Mutating an antibody against HPr

The target is phosphocarrier protein HPr from Chlamydia muridarum.

Target sequence: MSGGDDLVLHNPVEDGELSAIFMIRNPSGIHVRPAGTIVKLFDGEDCEATFTYLGKTVNARSVMSILMLGASYNGEITVRIKGPSASRVMQKLAEVFNSGFGEL

Starting antibody Fv, numbered sequentially along its heavy (H:) and light (L:) chains: VH: QVQLVQSGAEVKKPGSSVKVSCKASGGFSEDEIISWVRQAPGQGLEYLGEVAVPKNNANYNKKFKGRVTITADKSTSTAYMELSSLRSEDTAVYYCARQPSGEDLPSVYLAYWGQGTMVTVSS VL: DVVMTQSPLSLPVTLGQPASISCRSSQSLLDILNENFLNWFQQRPGQSPRRLIYKASTRDSGVPDRFSGSGSGTDFTLKISRVEAEDVGVYYCMQSLKPPFTFGQGTKLEIK

Modelled complex:
Amino acid sequence: MSGGDDLVLHNPVEDGELSAIFMIRNPSGIHVRPAGTIVKLFDGEDCEATFTYLGKTVNARSVMSILMLGASYNGEITVRIKGPSASRVMQKLAEVFNSGFGEL
Amino acid sequence: QVQLVQSGAEVKKPGSSVKVSCKASGGFSEDEIISWVRQAPGQGLEYLGEVAVPKNNANYNKKFKGRVTITADKSTSTAYMELSSLRSEDTAVYYCARQPSGEDLPSVYLAYWGQGTMVTVSS
Amino acid sequence: DVVMTQSPLSLPVTLGQPASISCRSSQSLLDILNENFLNWFQQRPGQSPRRLIYKASTRDSGVPDRFSGSGSGTDFTLKISRVEAEDVGVYYCMQSLKPPFTFGQGTKLEIK
């Protein structure tokens, strides 16, 4: 992940919402295990989050909702997280996406 | 508690297709994933793929190169696996399996299995 | 594909004695959250497989506590502390980290 994901969000973001775009780097894409990994990153976190892929937006805290995106290799997902935990979860998501969910 | 009941045994000729059904006797939950695994006589287990029932979104083992199609019908609570261009090597017992809905979904693959469907491919 | 290798492939055991089955993967099964995506199945003669263990060491509901799983990364073990007659069958390990999911060759447990 380049420094381009620095977000440059030092300016107040309305209602504490952060946004980032992540590339799907693993060849198998977002199947059940990666979807579960994503949801587990939100366990116990105080935030609302959505994933957007090809114009479709789903709740990021539901495995089945994430699977319904059909997100595949080399696709891009826009993540929006609002709430006190947004920065911390966004950092964890960046690490997970960058590693290809451990499938590289 | 929830039974997966599969269709009966089939005898097929090479080059034809077979479609095996798998009915969830208690119905599908909202978060249902049905997987398919086969076992050739005297051999081990081989994963074919899965379908996420709500969207009918399937993923396949690339070994089968588009010969396998996995679908689901929510209205009848039945999943299907179709294998085309059959070869003698496709003779096997075909199993469907589901995972319980719940908190640890990604870790609980293949928890409950159907009774199996013998498919015999012979000339 | 991740290759799963079991040993032994045939395991005769005296009733009441312990049994141990090894499973090795060609790649680590530890995910980024430090969980092992390794599963164990039992297939009794003439029956469908039944899952015994997931996440390397977590027993499924209804599985007797004489069954235990251990290991991490590439090396895993299924142990039966005291073999009973009903334990006869073939045991398979399976990785569920990277598609396509793959099974070991199976270990046939027999009472001698």

All structures and outcomes here are computed, not measured, and real binding may differ.

Step 1. What does H:p.Asp31Glu do in CDR-H1?

Prediction: Binding is expected to stay about the same, and the starting design remains the incumbent, the best so far. Either acidic side chain rests against target Met64, so the extra methylene appears to add little. Elsewhere, H:Asp104 loses its salt bridge to target Lys40.

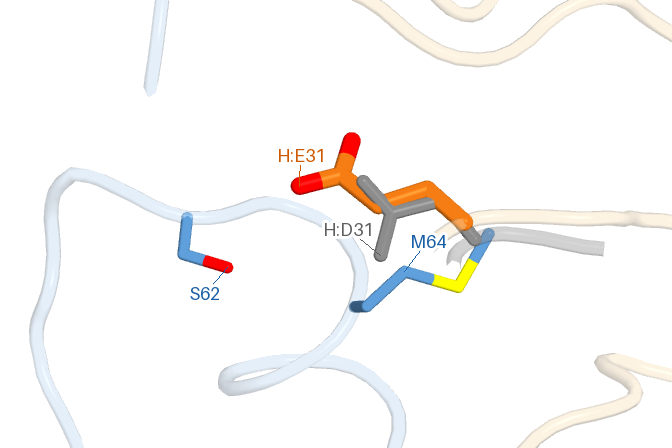
H:p.Asp31Glu beside target Ser62 and Met64, with the old side chain gray, the new one orange and target residues blue. These views use one predicted model apiece and draw its polar contacts as dashes; the description keeps to bonds found in a majority of the models.

Step 2. What follows from pairing H:p.Lys55Phe in CDR-H2 with L:p.Leu30Val in CDR-L1?

Prediction: The pair is predicted to bind slightly more tightly and becomes the incumbent. H:Lys55 touches target Met68 and hydrogen bonds to its backbone, but sits near the like charge of target Lys56. Phenylalanine trades that bond for packing against target Met64, Leu67 and Met68, while H:Pro106 gains target Arg33. Relief of repulsion may help, though the mutations are not tested separately. Neither residue at L:30 makes a steady contact.

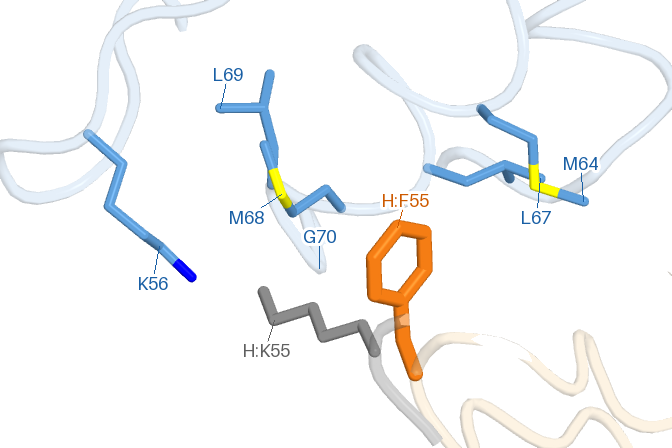
H:p.Lys55Phe with target Lys56, Met64, Leu67 and Met68.

Step 3. How does H:p.Leu105Trp fare in CDR-H3?

Prediction: This variant is modelled to bind slightly more tightly, and the mutation is kept. Leucine reaches target Val63, whereas the broader indole also reaches Met64, plausibly burying more nonpolar surface. H:Pro106 switches from target Arg33 to Val63, but H:Ile33 loses target Met64 and H:Tyr109 loses packing with target Val32, which may limit the gain.

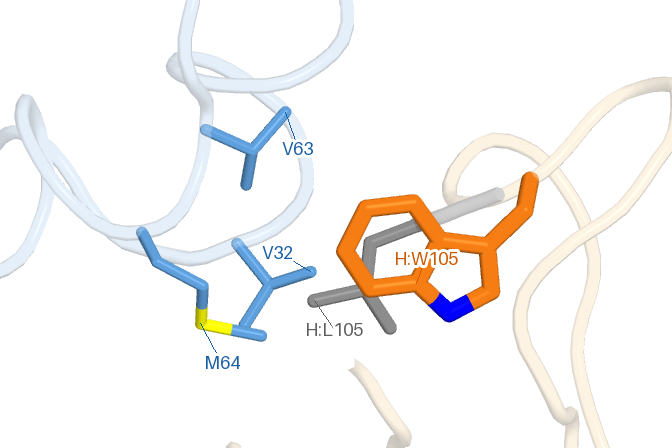
H:p.Leu105Trp with target Val32, Val63 and Met64.

Step 4. What happens with H:p.Glu32Leu in CDR-H1 plus H:p.Asn57Val in CDR-H2?

Prediction: Computed binding hardly changes, so the incumbent stays. Before and after, H:32 only grazes target Met64 and H:57 only grazes target Leu67, with valine also brushing Met68 and Gly70. These positions may be too peripheral to reward hydrophobic side chains.

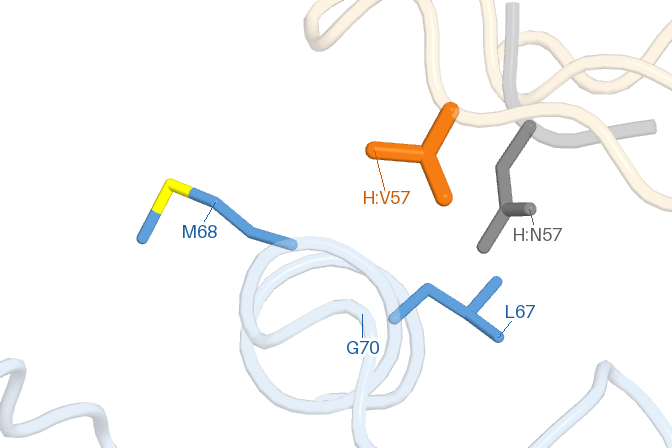
H:p.Asn57Val with target Leu67, Met68 and Gly70.

Step 5. What is the effect of H:p.Asp31Met in CDR-H1?

Prediction: The mutant is predicted to bind far more weakly and is dropped. Aspartate lies against target Met64, but with methionine the antibody cannot be placed reliably, so contacts offer no explanation. Since glutamate is tolerated, an acidic or polar group may matter here.

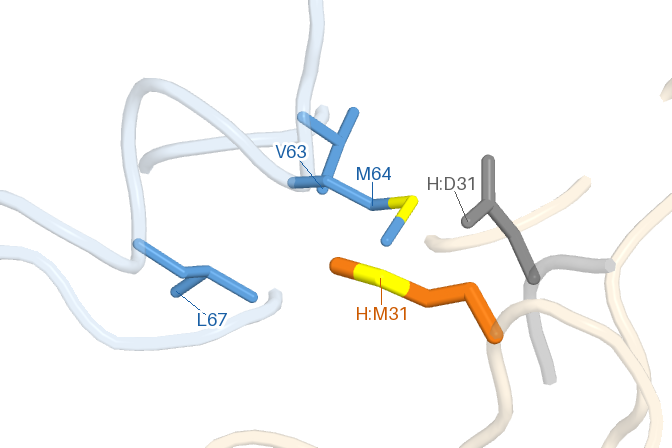
H:p.Asp31Met with target Val63, Met64 and Leu67.

Step 6. How do L:p.Leu33Phe in CDR-L1 and L:p.Pro99Leu in CDR-L3 act together?

Prediction: With both, the antibody is expected to bind more tightly, making it the incumbent. L:Phe33 retains leucine's contacts with target Lys40 and Leu41 and adds Thr37, perhaps covering that helix more fully. L:Leu99 keeps target His31 and exchanges Glu103 for Ser28. H:Ile33 and H:Tyr109 also recover the packing lost in step 3. This step cannot divide the credit between the mutations.

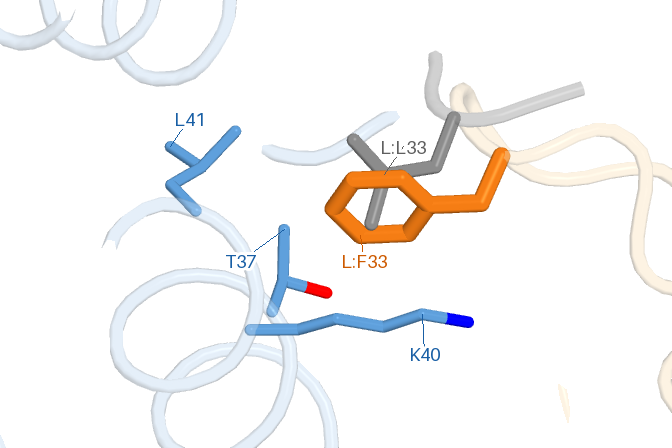
L:p.Leu33Phe with target Thr37, Lys40 and Leu41.

Step 7. What does L:p.Leu97Asp do in CDR-L3?

Prediction: As modelled, it probably binds more weakly, and leucine stays. The backbone hydrogen bond to target Arg33 survives, while a salt bridge replaces packing against that arginine. L:Lys98 also loses target Glu103, and H:Ala52 loses target Met64. The ion pair may not repay the lost packing and the cost of stripping water from a carboxylate.

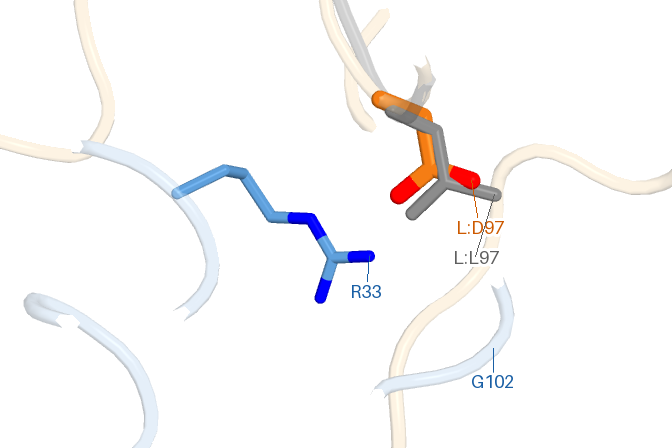
L:p.Leu97Asp with target Arg33 and Gly102.

Step 8. What if H:p.Trp105Leu and L:p.Leu99Pro restore two starting residues?

Prediction: Binding is predicted to be much the same, and the incumbent stands. H:Trp105, lying against target Arg33 and Gly36 in the incumbent's model, gives way to a leucine against target Val63. Either residue at L:99 meets target Ser28 and His31. Because L:Phe33 remains, this hints that it matters more than L:Leu99 in step 6, without isolating it.

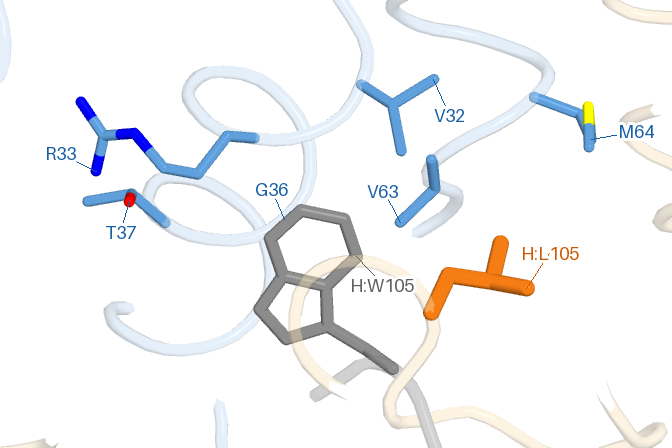
H:p.Trp105Leu with target Arg33, Gly36, Val63 and Met64.

Step 9. How does the antibody respond to H:p.Tyr109Asp in CDR-H3?

Prediction: It is expected to bind far more weakly, so tyrosine is retained. Tyrosine rests on target Val32 and hydrogen bonds to the backbone of Arg33. Aspartate forms a salt bridge with that arginine, but the antibody shifts, and H:Asp31, H:Ile33 and H:Ala52 all leave target Met64. The new contacts apparently cannot replace a ring that helps seat the antibody.

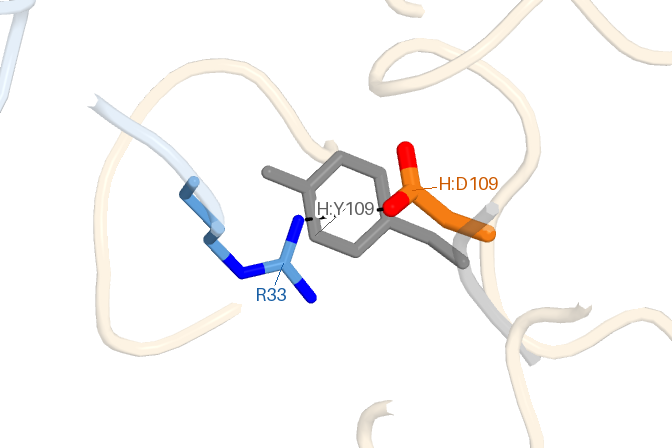
H:p.Tyr109Asp with target Arg33, the old binder overlaid on the new pose.

Step 10. What comes of combining L:p.Phe33Asp and L:p.Glu35Asp in CDR-L1?

Prediction: The combination is predicted to bind more weakly and is set aside. L:Asp33 still meets target Lys40 but lacks the ring's contacts with Thr37 and Leu41. Either acid at L:35 forms a salt bridge with target Lys40, so lost nonpolar coverage at L:33 seems the likelier cause.

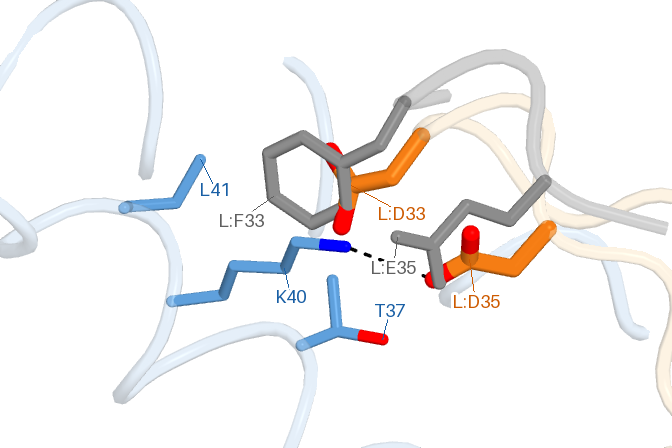
L:p.Phe33Asp and L:p.Glu35Asp with target Thr37, Lys40 and Leu41.

Step 11. What does H:p.Phe55Met do in CDR-H2?

Prediction: With methionine, the antibody is modelled to bind more weakly, and the incumbent holds. Phenylalanine here touches target Met64 and Met68, while methionine touches Leu67 and Met68. H:Asp31 and H:Ala52 also lose target Met64, suggesting that the flexible chain supports this patch less well.

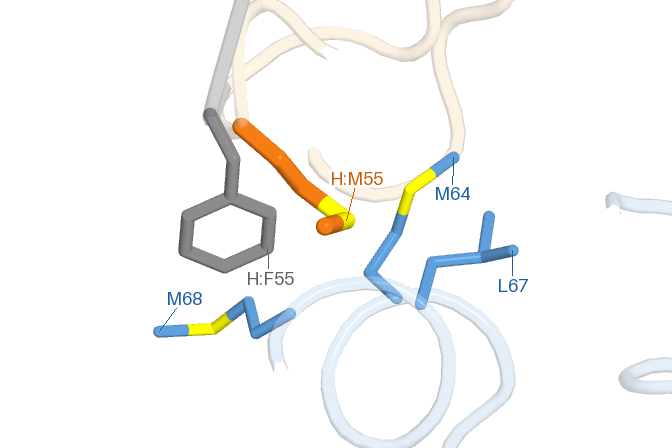
H:p.Phe55Met with target Met64, Leu67 and Met68.

Step 12. What does H:p.Phe55Val do at the same position?

Prediction: The valine variant is predicted to bind more tightly and becomes the incumbent. It touches target Met64 and Met68 just as phenylalanine does, so the contacts do not explain the gain. A compact, branched hydrophobe may fit more easily than lysine, methionine or a ring.

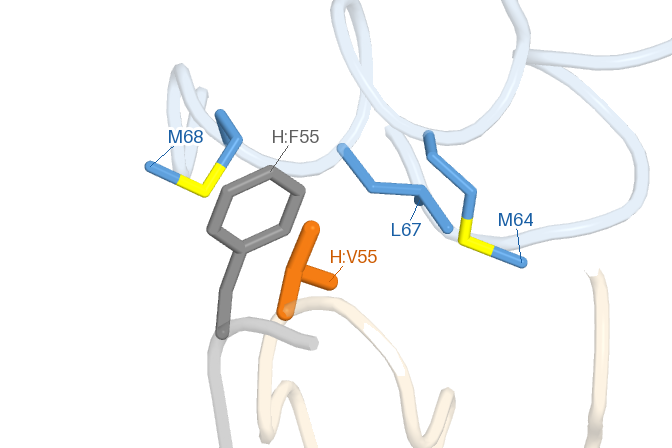
H:p.Phe55Val with target Met64, Leu67 and Met68.

Step 13. How do H:p.Trp105Gly and H:p.Pro106Lys fare together in CDR-H3?

Prediction: This pair is expected to bind more weakly and is not kept. Tryptophan covers target Val63 and Met64, whereas glycine merely skims Val32 and Val63. Lysine meets target Val63 instead of proline's partners, Val32 and Gly36. Lost bulk, a looser loop or the added charge could each contribute.

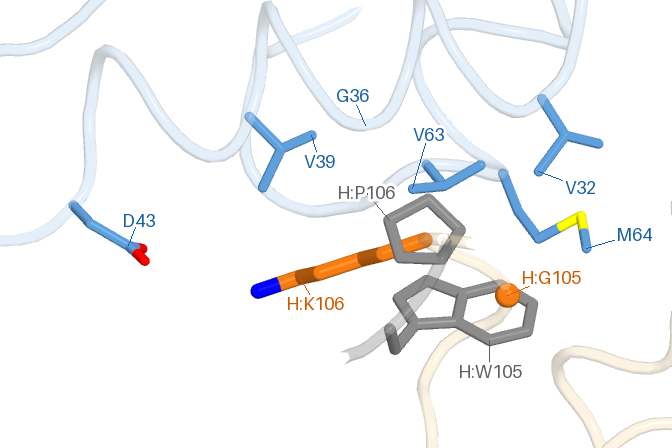
H:p.Trp105Gly and H:p.Pro106Lys with target Val32, Gly36, Val63 and Met64.

Step 14. What results from H:p.Tyr109Trp in CDR-H3 with L:p.Phe33Glu in CDR-L1?

Prediction: The antibody is predicted to bind more weakly, and neither mutation is kept. Tryptophan presses against target Val32 and Arg33, which tyrosine only brushes in the incumbent's model. Glutamate, however, gives up phenylalanine's packing along target Thr37, Lys40 and Leu41, scarcely reaching the last. Step 10 also points toward the acid at L:33, leaving tryptophan's own effect unknown.

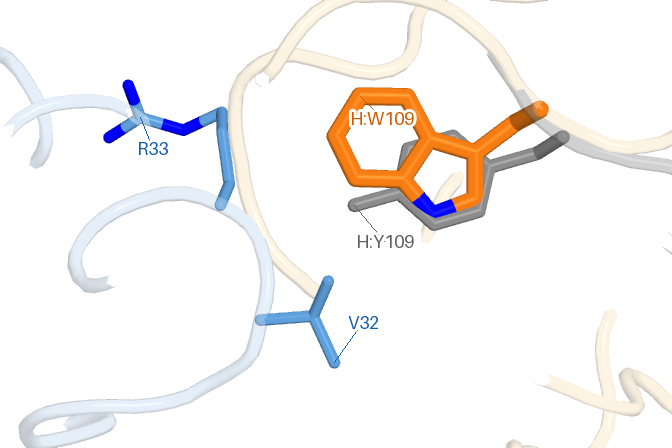
H:p.Tyr109Trp with target Val32 and Arg33.

Step 15. What is the effect of L:p.Leu97Phe in CDR-L3?

Prediction: This variant is modelled to bind far more tightly and takes over as incumbent. Phenylalanine preserves the backbone hydrogen bond and packing with target Arg33 and extends to Gly102. Elsewhere, H:Asn57 gains a hydrogen bond to the backbone of target Leu67, and L:Leu99 gains target Ser28. A ring offers arginine a broad face and possibly a cation–π interaction, which neither leucine nor aspartate can supply.

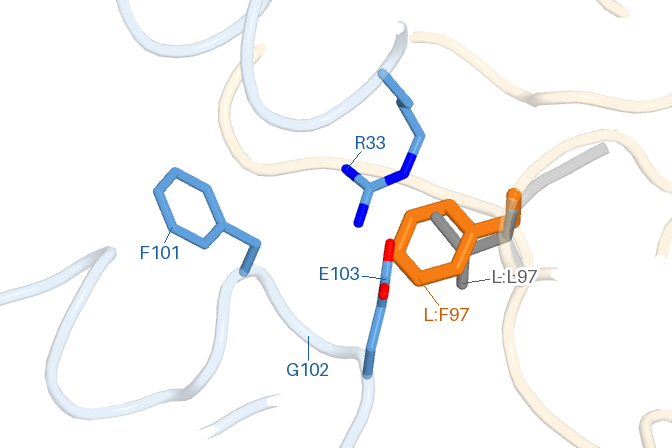
L:p.Leu97Phe with target Arg33, Phe101, Gly102 and Glu103.

Step 16. What happens with H:p.Pro106Ala in CDR-H3?

Prediction: Expected binding is about unchanged, and proline stays. Proline touches target Val32 and Arg33, while alanine has no lasting contact, and the salt bridge from L:Glu35 to target Lys40 also disappears. These contacts therefore seem to contribute little here.

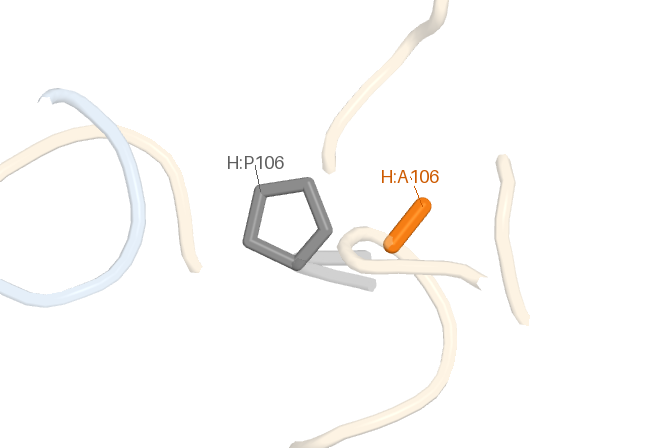
H:p.Pro106Ala, the old binder overlaid on the new pose, with no target residue near enough to draw.

The best design overall comes from step 15 and is predicted to bind far more tightly than the start, with a confidently modelled interface. It carries H:p.Lys55Val, H:p.Leu105Trp, L:p.Leu30Val, L:p.Leu33Phe, L:p.Leu97Phe and L:p.Pro99Leu.

Final sequence: VH: QVQLVQSGAEVKKPGSSVKVSCKASGGFSEDEIISWVRQAPGQGLEYLGEVAVPVNNANYNKKFKGRVTITADKSTSTAYMELSSLRSEDTAVYYCARQPSGEDWPSVYLAYWGQGTMVTVSS VL: DVVMTQSPLSLPVTLGQPASISCRSSQSLVDIFNENFLNWFQQRPGQSPRRLIYKASTRDSGVPDRFSGSGSGTDFTLKISRVEAEDVGVYYCMQSFKLPFTFGQGTKLEIK

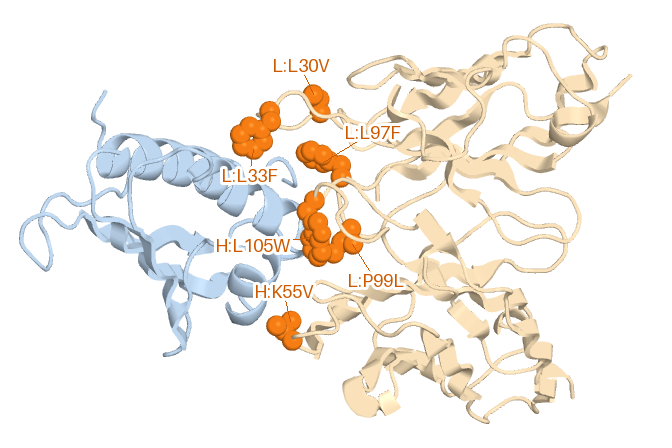
The final complex, with the target pale blue, the binder pale orange and side chains that differ from the start as orange spheres.

What does HPr want from a binder? The predictions favor well-fitted nonpolar contact in three places. At target Val32 and Arg33, they favor aromatic rings, with L:Phe97 giving the clearest single gain and H:Tyr109 apparently steadying the pose. Along target Val63, Met64 and Met68, they favor compact H:Val55 and, slightly, bulky H:Trp105, alongside H:Ile33, H:Ala52, H:Pro54 and an acid at H:31. Across target Thr37, Lys40 and Leu41, they favor L:Phe33, although that evidence comes only from paired mutations.

The predictions argue against replacing packing residues at H:109, and probably L:33 and L:97, with acids merely because a target arginine or lysine is close. They also disfavor methionine at H:31 or H:55, and glycine at H:105 combined with lysine at H:106. Shape appears to matter more than simply adding hydrophobicity or salt bridges.